The target was CopZ from Flavobacteriaceae, a copper chaperone. The site lay across the edge of its β-sheet, the neighbouring loops and part of a helix, and the binder was a helical minibinder of 93 residues.

Target sequence: MKHRYQINGISCGGCVTRVKKTLEEHPNIENVEIFLQPVGATIVKMNKKLTVEELQGQLNELDGYTIAEIN

Starting binder: SSMSAREQVEAMRRELERLAREYGQPEAARKMLRVAEANPEGLIEFFRELGFEDITPEEMAAYFMSFLLNRGSGMEEEELLEAFMEWLREVAQ

Co-folded model of the target and the binder:
Amino acid sequence: MKHRYQINGISCGGCVTRVKKTLEEHPNIENVEIFLQPVGATIVKMNKKLTVEELQGQLNELDGYTIAEIN
Amino acid sequence: SSMSAREQVEAMRRELERLAREYGQPEAARKMLRVAEANPEGLIEFFRELGFEDITPEEMAAYFMSFLLNRGSGMEEEELLEAFMEWLREVAQ
């Protein structure tokens, strides 16, 4: 199932790579795609839905990124 | 009075080069530009067919850079446009 989020803090290509890799480490996350239109628009494909709080918990390993649901 | 497809792709080149300085992938961006510039009219029509009506050069560049950052690194030039087109069809759904 695909779910849509806004990730704030994306400012460079290294940011996209690190955030994508960090989120994809979770066994329930199959794929993450981070867009620049608009910057930080993100699609997460999950085998089981994670809460936005759980996703933020993964991102807390990195400095300066926040994630919120959109819809 | 509107920009031609060639002019739109030329403006998109400037934006993609800016994004490549900011987000990286300068070699992949150059490869993508070569294939985009080979058929500007085809590229604009492709975006239109998928429902991206009135897409701007800035928006096109952003979709190209998004693709390169998520999927496109390391591809051959011949694969790159086809892979982008398949990816954008998925995005449009």

Every structure and outcome here was computed, with no affinity measurement behind it. Replacements always refer to the binder, and each step was built on, and compared with, the best design so far.

The first step combined Y23T and M65V. Y23, in the binder's first helix, lay against target S11, C12, G13 and L36, with a backbone hydrogen bond to G13, while M65 in helix 4 touched target L36. Predicted binding was far weaker, and no reliable pose emerged. Both new side chains are shorter and β-branched, so they may have left L36 poorly covered.

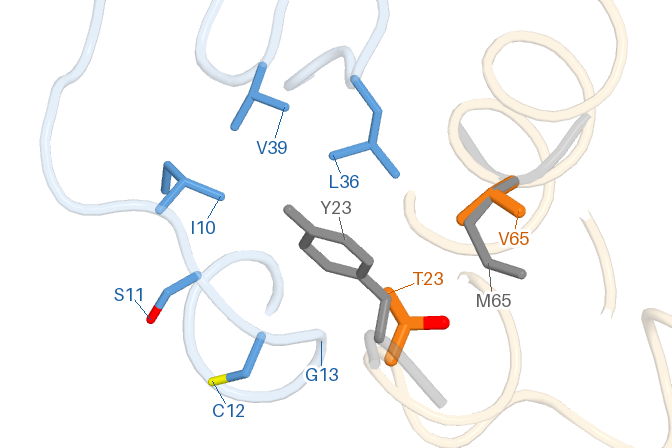
Y23T and M65V laid onto the earlier pose near target C12, G13 and L36, with old side chains gray, new ones orange and target residues blue. These views use one predicted model apiece and draw its polar contacts as dashes; the discussion ignores those that don't recur across predictions.

Next came Y63F and N70F, both in helix 4. Y63 rested on target Q37, and N70 touched target E33 and hydrogen-bonded to the backbone of I34. The variant scored far below the start and could not be placed with confidence. Phenylalanine has no polar group to offer an exposed strand edge, which plausibly mattered at position 70.

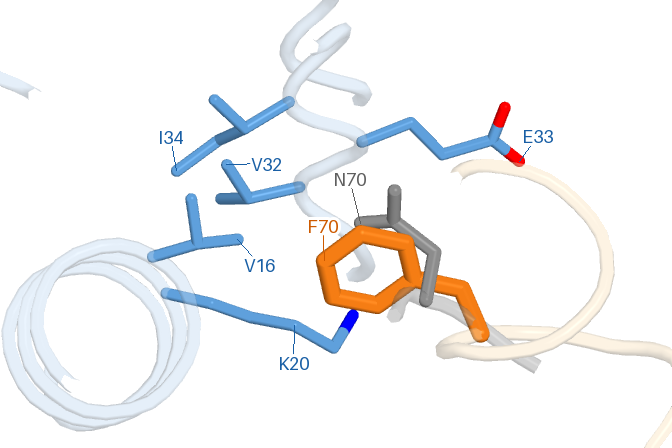
N70F beside target V16, K20, E33 and I34.

The third step paired Y63F with A62L and N70D. A62 had sat against target L36 and Q37, next to the contacts of Y63 and N70 just described. The modelled interface deteriorated sharply, leaving the pose uncertain. Aspartate is about the size of asparagine, but it cannot donate a hydrogen bond and would bring negative charge near target E33.

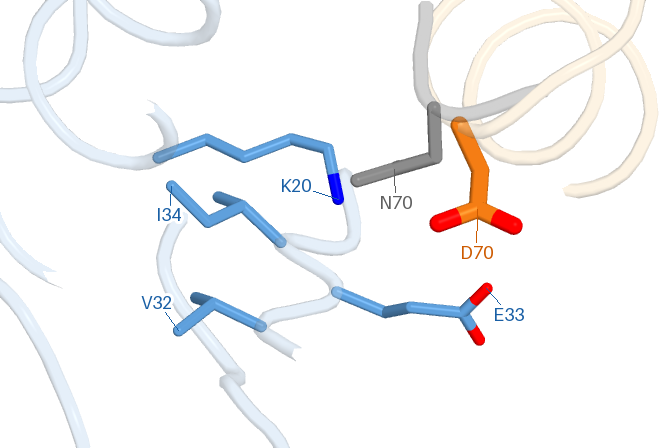
N70D laid onto the earlier pose near target K20, E33 and I34.

A62L and Y63F were then tried with N70 intact, changing just those contacts with target L36 and Q37. Predicted binding was about the same as at the start. L62 kept alanine's partners and F63 only grazed Q37, while binder N70 gained contact with target I34 and binder Y23 lost target S11. This singled out N70D as the damaging addition in the previous step, and cast suspicion on N70F before it.

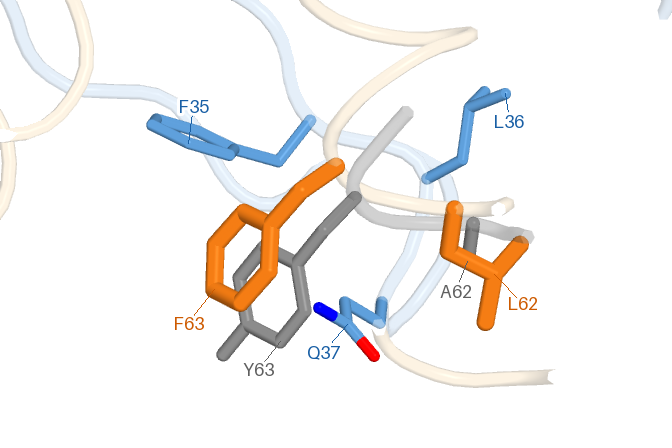
A62L and Y63F beside target F35, L36 and Q37.

E22W and S66M followed. E22, in helix 1, only brushed target S11, C12 and G13, whereas S66, in helix 4, touched target F35 and hydrogen-bonded to the backbone of L36. The pair was predicted to weaken binding greatly, and no dependable pose was found. Losing the serine hydroxyl was a likely cause, though the bulky tryptophan could have contributed.

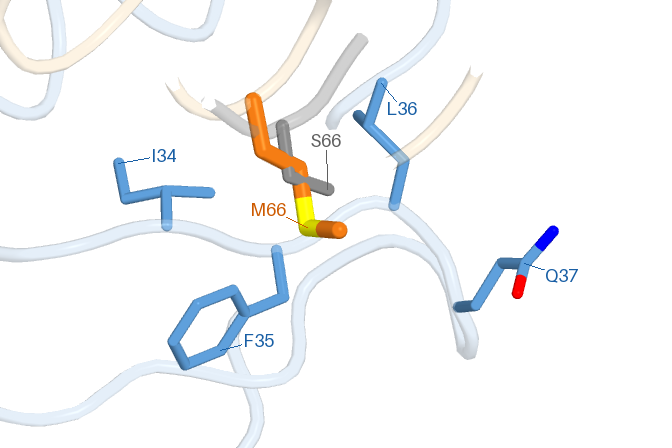
S66M beside target I34, F35, L36 and Q37.

Another step changed the same serine, S66F, along with Q93D at the binder's C-terminus, which barely reached target R4. This was expected to be a much weaker binder, again without a trustworthy pose. Like methionine, phenylalanine adds bulk and removes the hydroxyl, suggesting that this close approach to the target backbone needed a small polar residue.

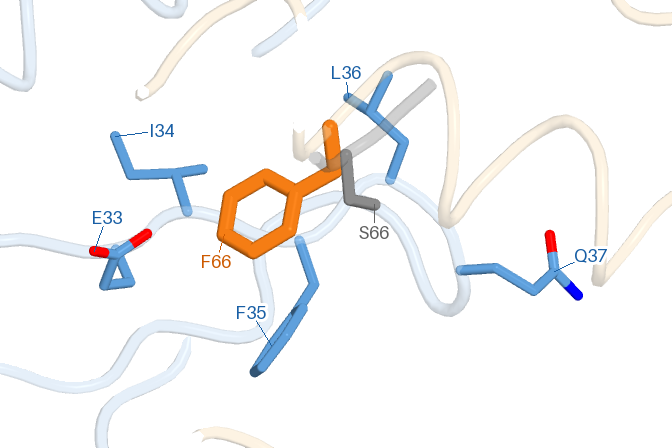
S66F beside target E33, F35, L36 and Q37.

A38E, A62N and M75A came next. Only A62 had steady target contacts, with L36 and Q37; A38 was in helix 2 and M75 in a loop. The modelled interface improved, and all three were carried forward. N62 kept both contacts and added a hydrogen bond to Q37, while E38 and A75 stayed off the target. That amide pairing offered a reasonable explanation, although A62N was not tested alone.

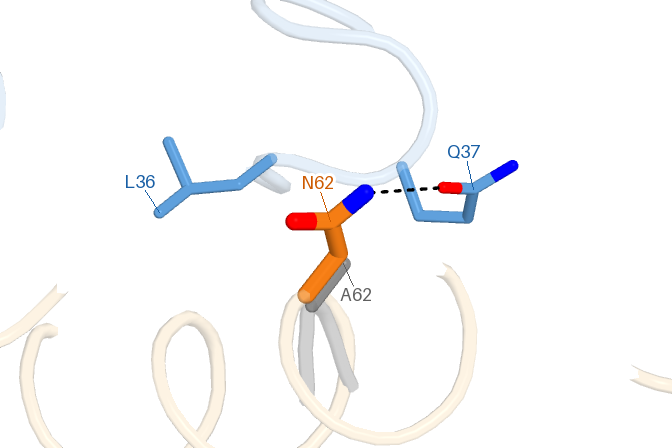
A62N beside target L36 and Q37.

E59Q and L69A then altered helix 4, where E59 touched target Q37 and L69 nestled against target V16 and L36. Predicted binding was far weaker, with no settled pose. Trimming leucine to alanine probably left a gap over that hydrophobic patch, but the lost charge at 59 could not be excluded.

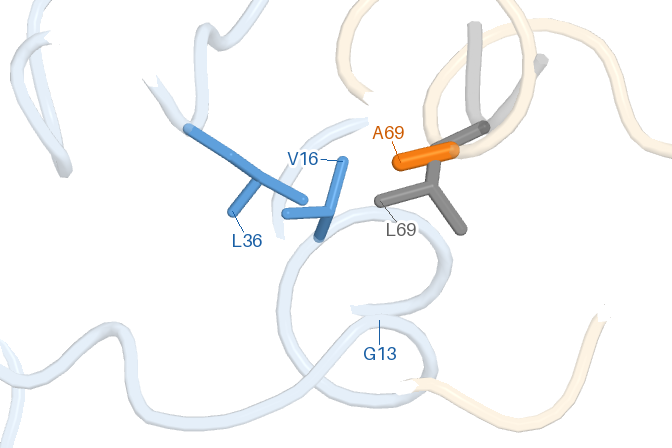
L69A beside target G13, V16 and L36.

V9I, G42A and S73A changed helix 1, helix 3 and a loop, at positions with no steady target contact. The variant scored level with the best design so far and was not kept. The new residues did not engage the target either, consistent with mild changes outside the interface.

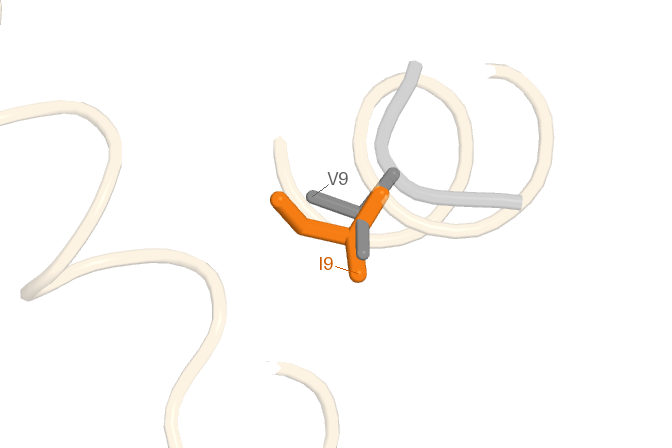
V9I, with no target residue close enough to draw.

The following step introduced L19R and V91R. L19, in helix 1, had no lasting target contact, and V91, in helix 5, leaned on target F35. The modelled interface deteriorated badly. R91 formed a salt bridge with target E33 and a backbone hydrogen bond to R4, and touched F35 and I43, but came close to positively charged K2. Meanwhile binder Y23 lost target S11 and L36, and binder N62 lost its bond to Q37. Charge repulsion may have outweighed the gains, or R19, still off the target, may have disturbed the binder's own packing.

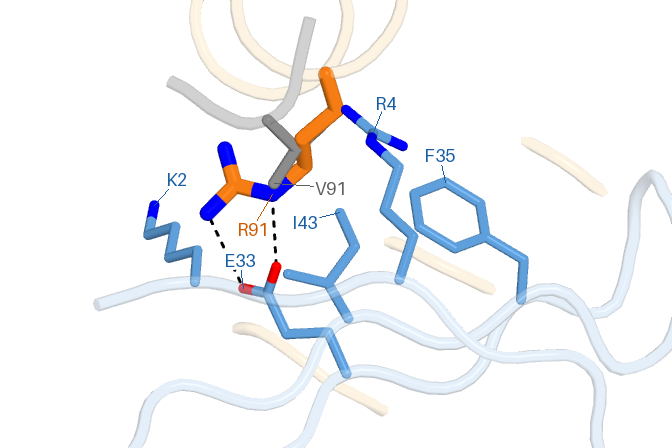
V91R among target K2, R4, E33, F35 and I43.

Y23T returned with Q93Y, replacing the ring that covered target S11, C12, G13 and L36 and the terminal residue that skimmed target R4. The result scored far below the best design so far. T23 reached only G13, and Y93 still barely met R4. Binder N62 also lost its bond to Q37, and binder L69 its contact with L36, hinting that the tyrosine helped seat the whole interface.

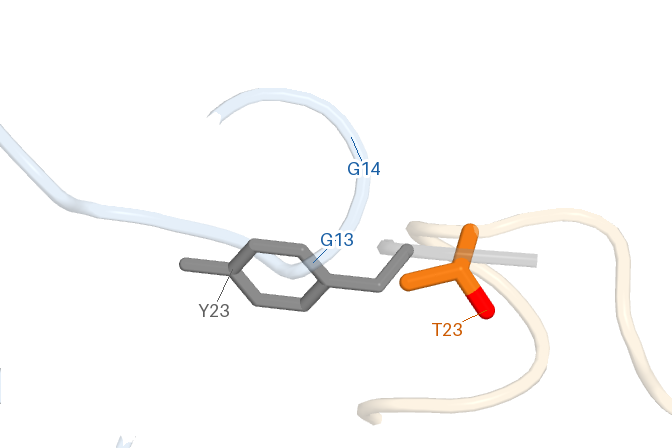
Y23T near target G13 and G14, with the old binder laid onto the new pose.

Y63T and N70W were tried next. By then Y63 lay on target F35 and Q37, and N70 touched target E33 and I34 while bonding to the I34 backbone. This was expected to be a far weaker binder, and its placement was unreliable. Tryptophan probably could not reproduce asparagine's compact fit, and threonine may have covered F35 poorly.

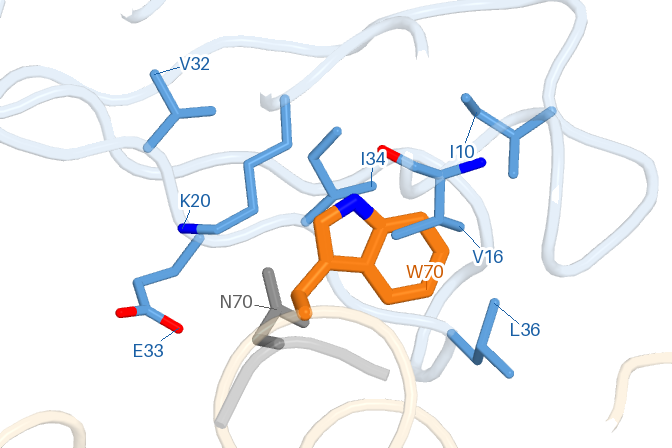
N70W laid onto the earlier pose near target K20, E33 and I34.

Y23L and Y63F then replaced the tyrosine on the target's C12 loop and L36, and the one on its F35 and Q37. Together they were predicted to weaken binding markedly. L23 held only C12 and G13, without the backbone hydrogen bond, and F63 held only Q37. Since Y63F had been tolerated earlier, Y23L was the likelier cause.

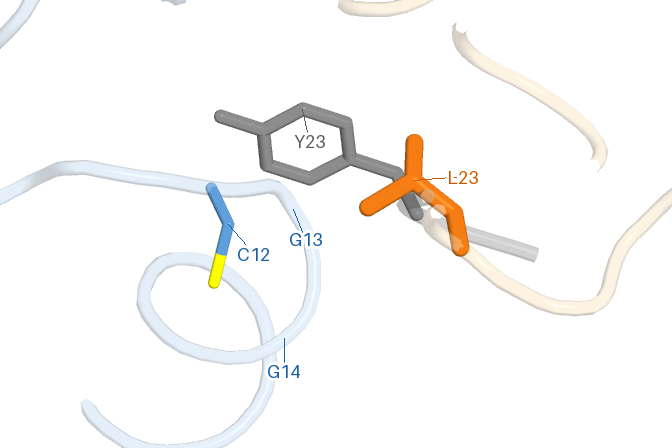
Y23L near target C12, G13 and G14, with the old binder laid onto the new pose.

V9I reappeared with A92L, in helix 5; neither old residue touched the target steadily. Predicted binding was stronger, and both were kept. L92 just reached target R4, I9 stayed away, and binder W87 gained packing against target E33. Helix 5 may have settled more snugly, but these small changes did not clearly explain the gain.

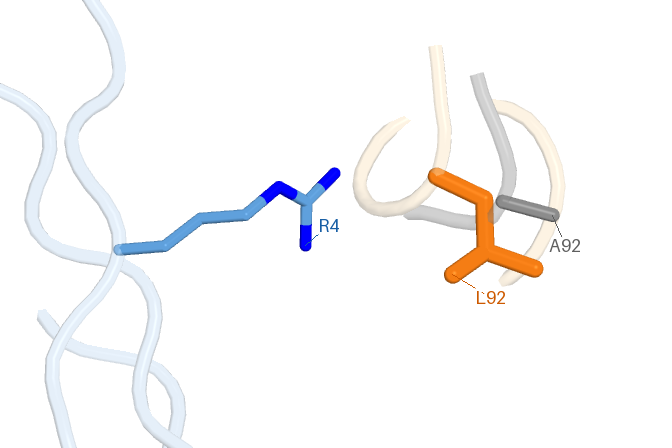
A92L beside target R4.

The next step combined Q8Y with Y23L in helix 1. Q8 was off the interface, while Y23 still spanned target S11, C12, G13 and L36. The modelled interface deteriorated greatly. Y8 made no steady contact and L23 retained only C12 and L36, so leucine again seemed too small to cover the ring's footprint.

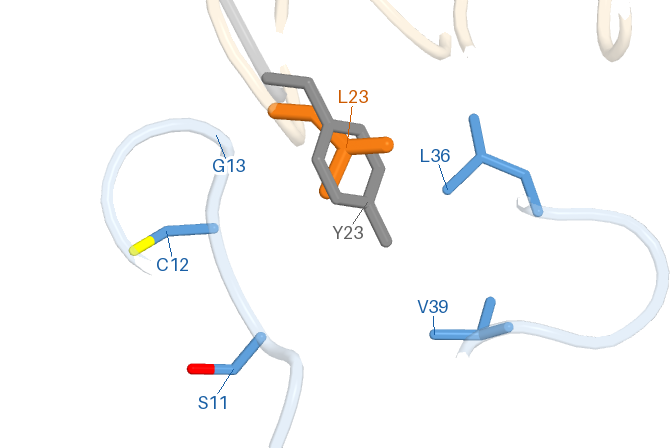
Y23L beside target S11, C12, G13 and L36.

E59Y, Y63L and Q93D followed. E59 touched target Q37, Y63 touched target F35 and Q37, and Q93 now grazed target K2. Predicted binding was essentially unchanged, and the replacements were dropped. Y59 kept Q37, L63 kept only F35, and D93 remained marginal. These positions appeared adaptable, which made L69A and S66F the likelier culprits in their earlier pairs.

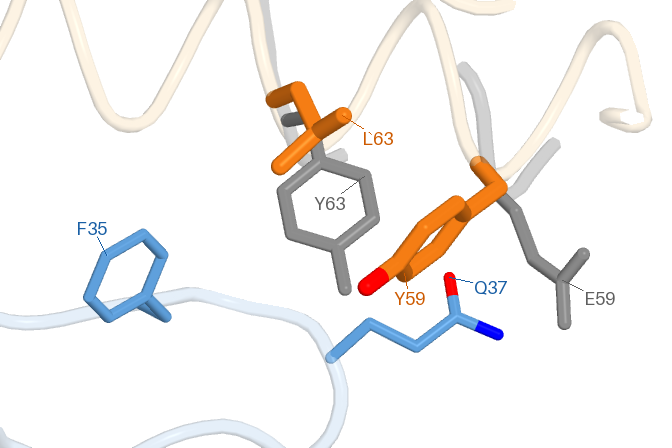
Y63L and E59Y beside target F35 and Q37.

Y63D and L92Y then replaced the ring on target F35 and Q37 and the leucine at the fringe of target R4. The variant scored far below the best design so far and had no convincing pose. Aspartate would put a charge against F35, where tyrosine and leucine had offered nonpolar surface, though L92Y might have shared the blame.

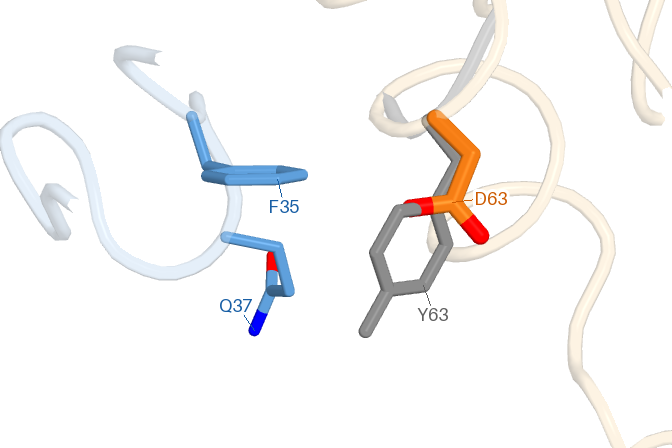
Y63D beside target F35 and Q37.

Y23L was also combined with N62I. Y23 covered the target's C12 loop and L36, and N62 touched target L36 and hydrogen-bonded to Q37. Predicted binding was much weaker, and the pose became doubtful. Isoleucine cannot make that bond, but Y23L had accompanied large losses already, so the cost of N62I remained unclear.

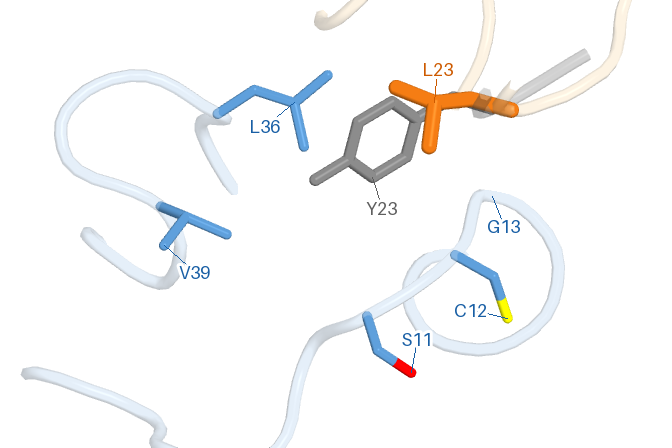
Y23L beside target S11, C12, G13, L36 and V39.

R34E and F64A changed residues in helices 2 and 4 that had no steady target contact. The pair was predicted to strengthen binding and was kept. Neither new residue engaged the target, and binder R71 lost its salt bridge with target E33, so the contacts did not explain the improvement.

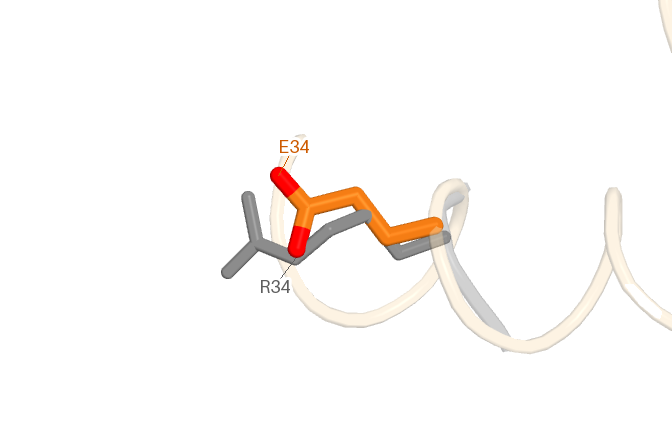
R34E, with no target residue close enough to draw.

That design was the overall best, carrying V9I, R34E, A38E, A62N, F64A, M75A and A92L. It was expected to be a far stronger binder than the start, with a confidently modelled interface.

Final binder: SSMSAREQIEAMRRELERLAREYGQPEAARKMLEVAEENPEGLIEFFRELGFEDITPEEMANYAMSFLLNRGSGAEEEELLEAFMEWLREVLQ

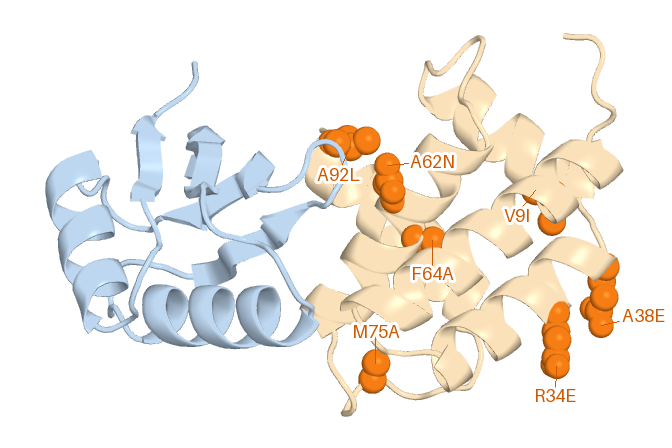
The final complex, with the target pale blue, the binder pale orange and side chains that differ from the start as orange spheres.

The predictions favored a helix laid along target residues E33 to Q37, with compact polar side chains, binder S66 and N70, bonding to the backbone of L36 and I34. Around these, they favored tyrosine at binder position 23 over target C12, G13 and L36, and sizeable hydrophobic residues at 65 and 69 against L36, with L69 also reaching V16. Binder Y63, W87 and V91 covered target F35, with W87 also bonding to E33, and asparagine at 62 suited target Q37. Binder position 59 looked permissive, 63 accepted large nonpolar residues, and the R71 salt bridge appeared dispensable.

Although most evidence came from combined replacements, the predictions argued against shrinking binder positions 23 or 69, adding bulk at 66 or 70, placing aspartate at 63 or 70, and, more tentatively, putting arginine at 91 beside target K2.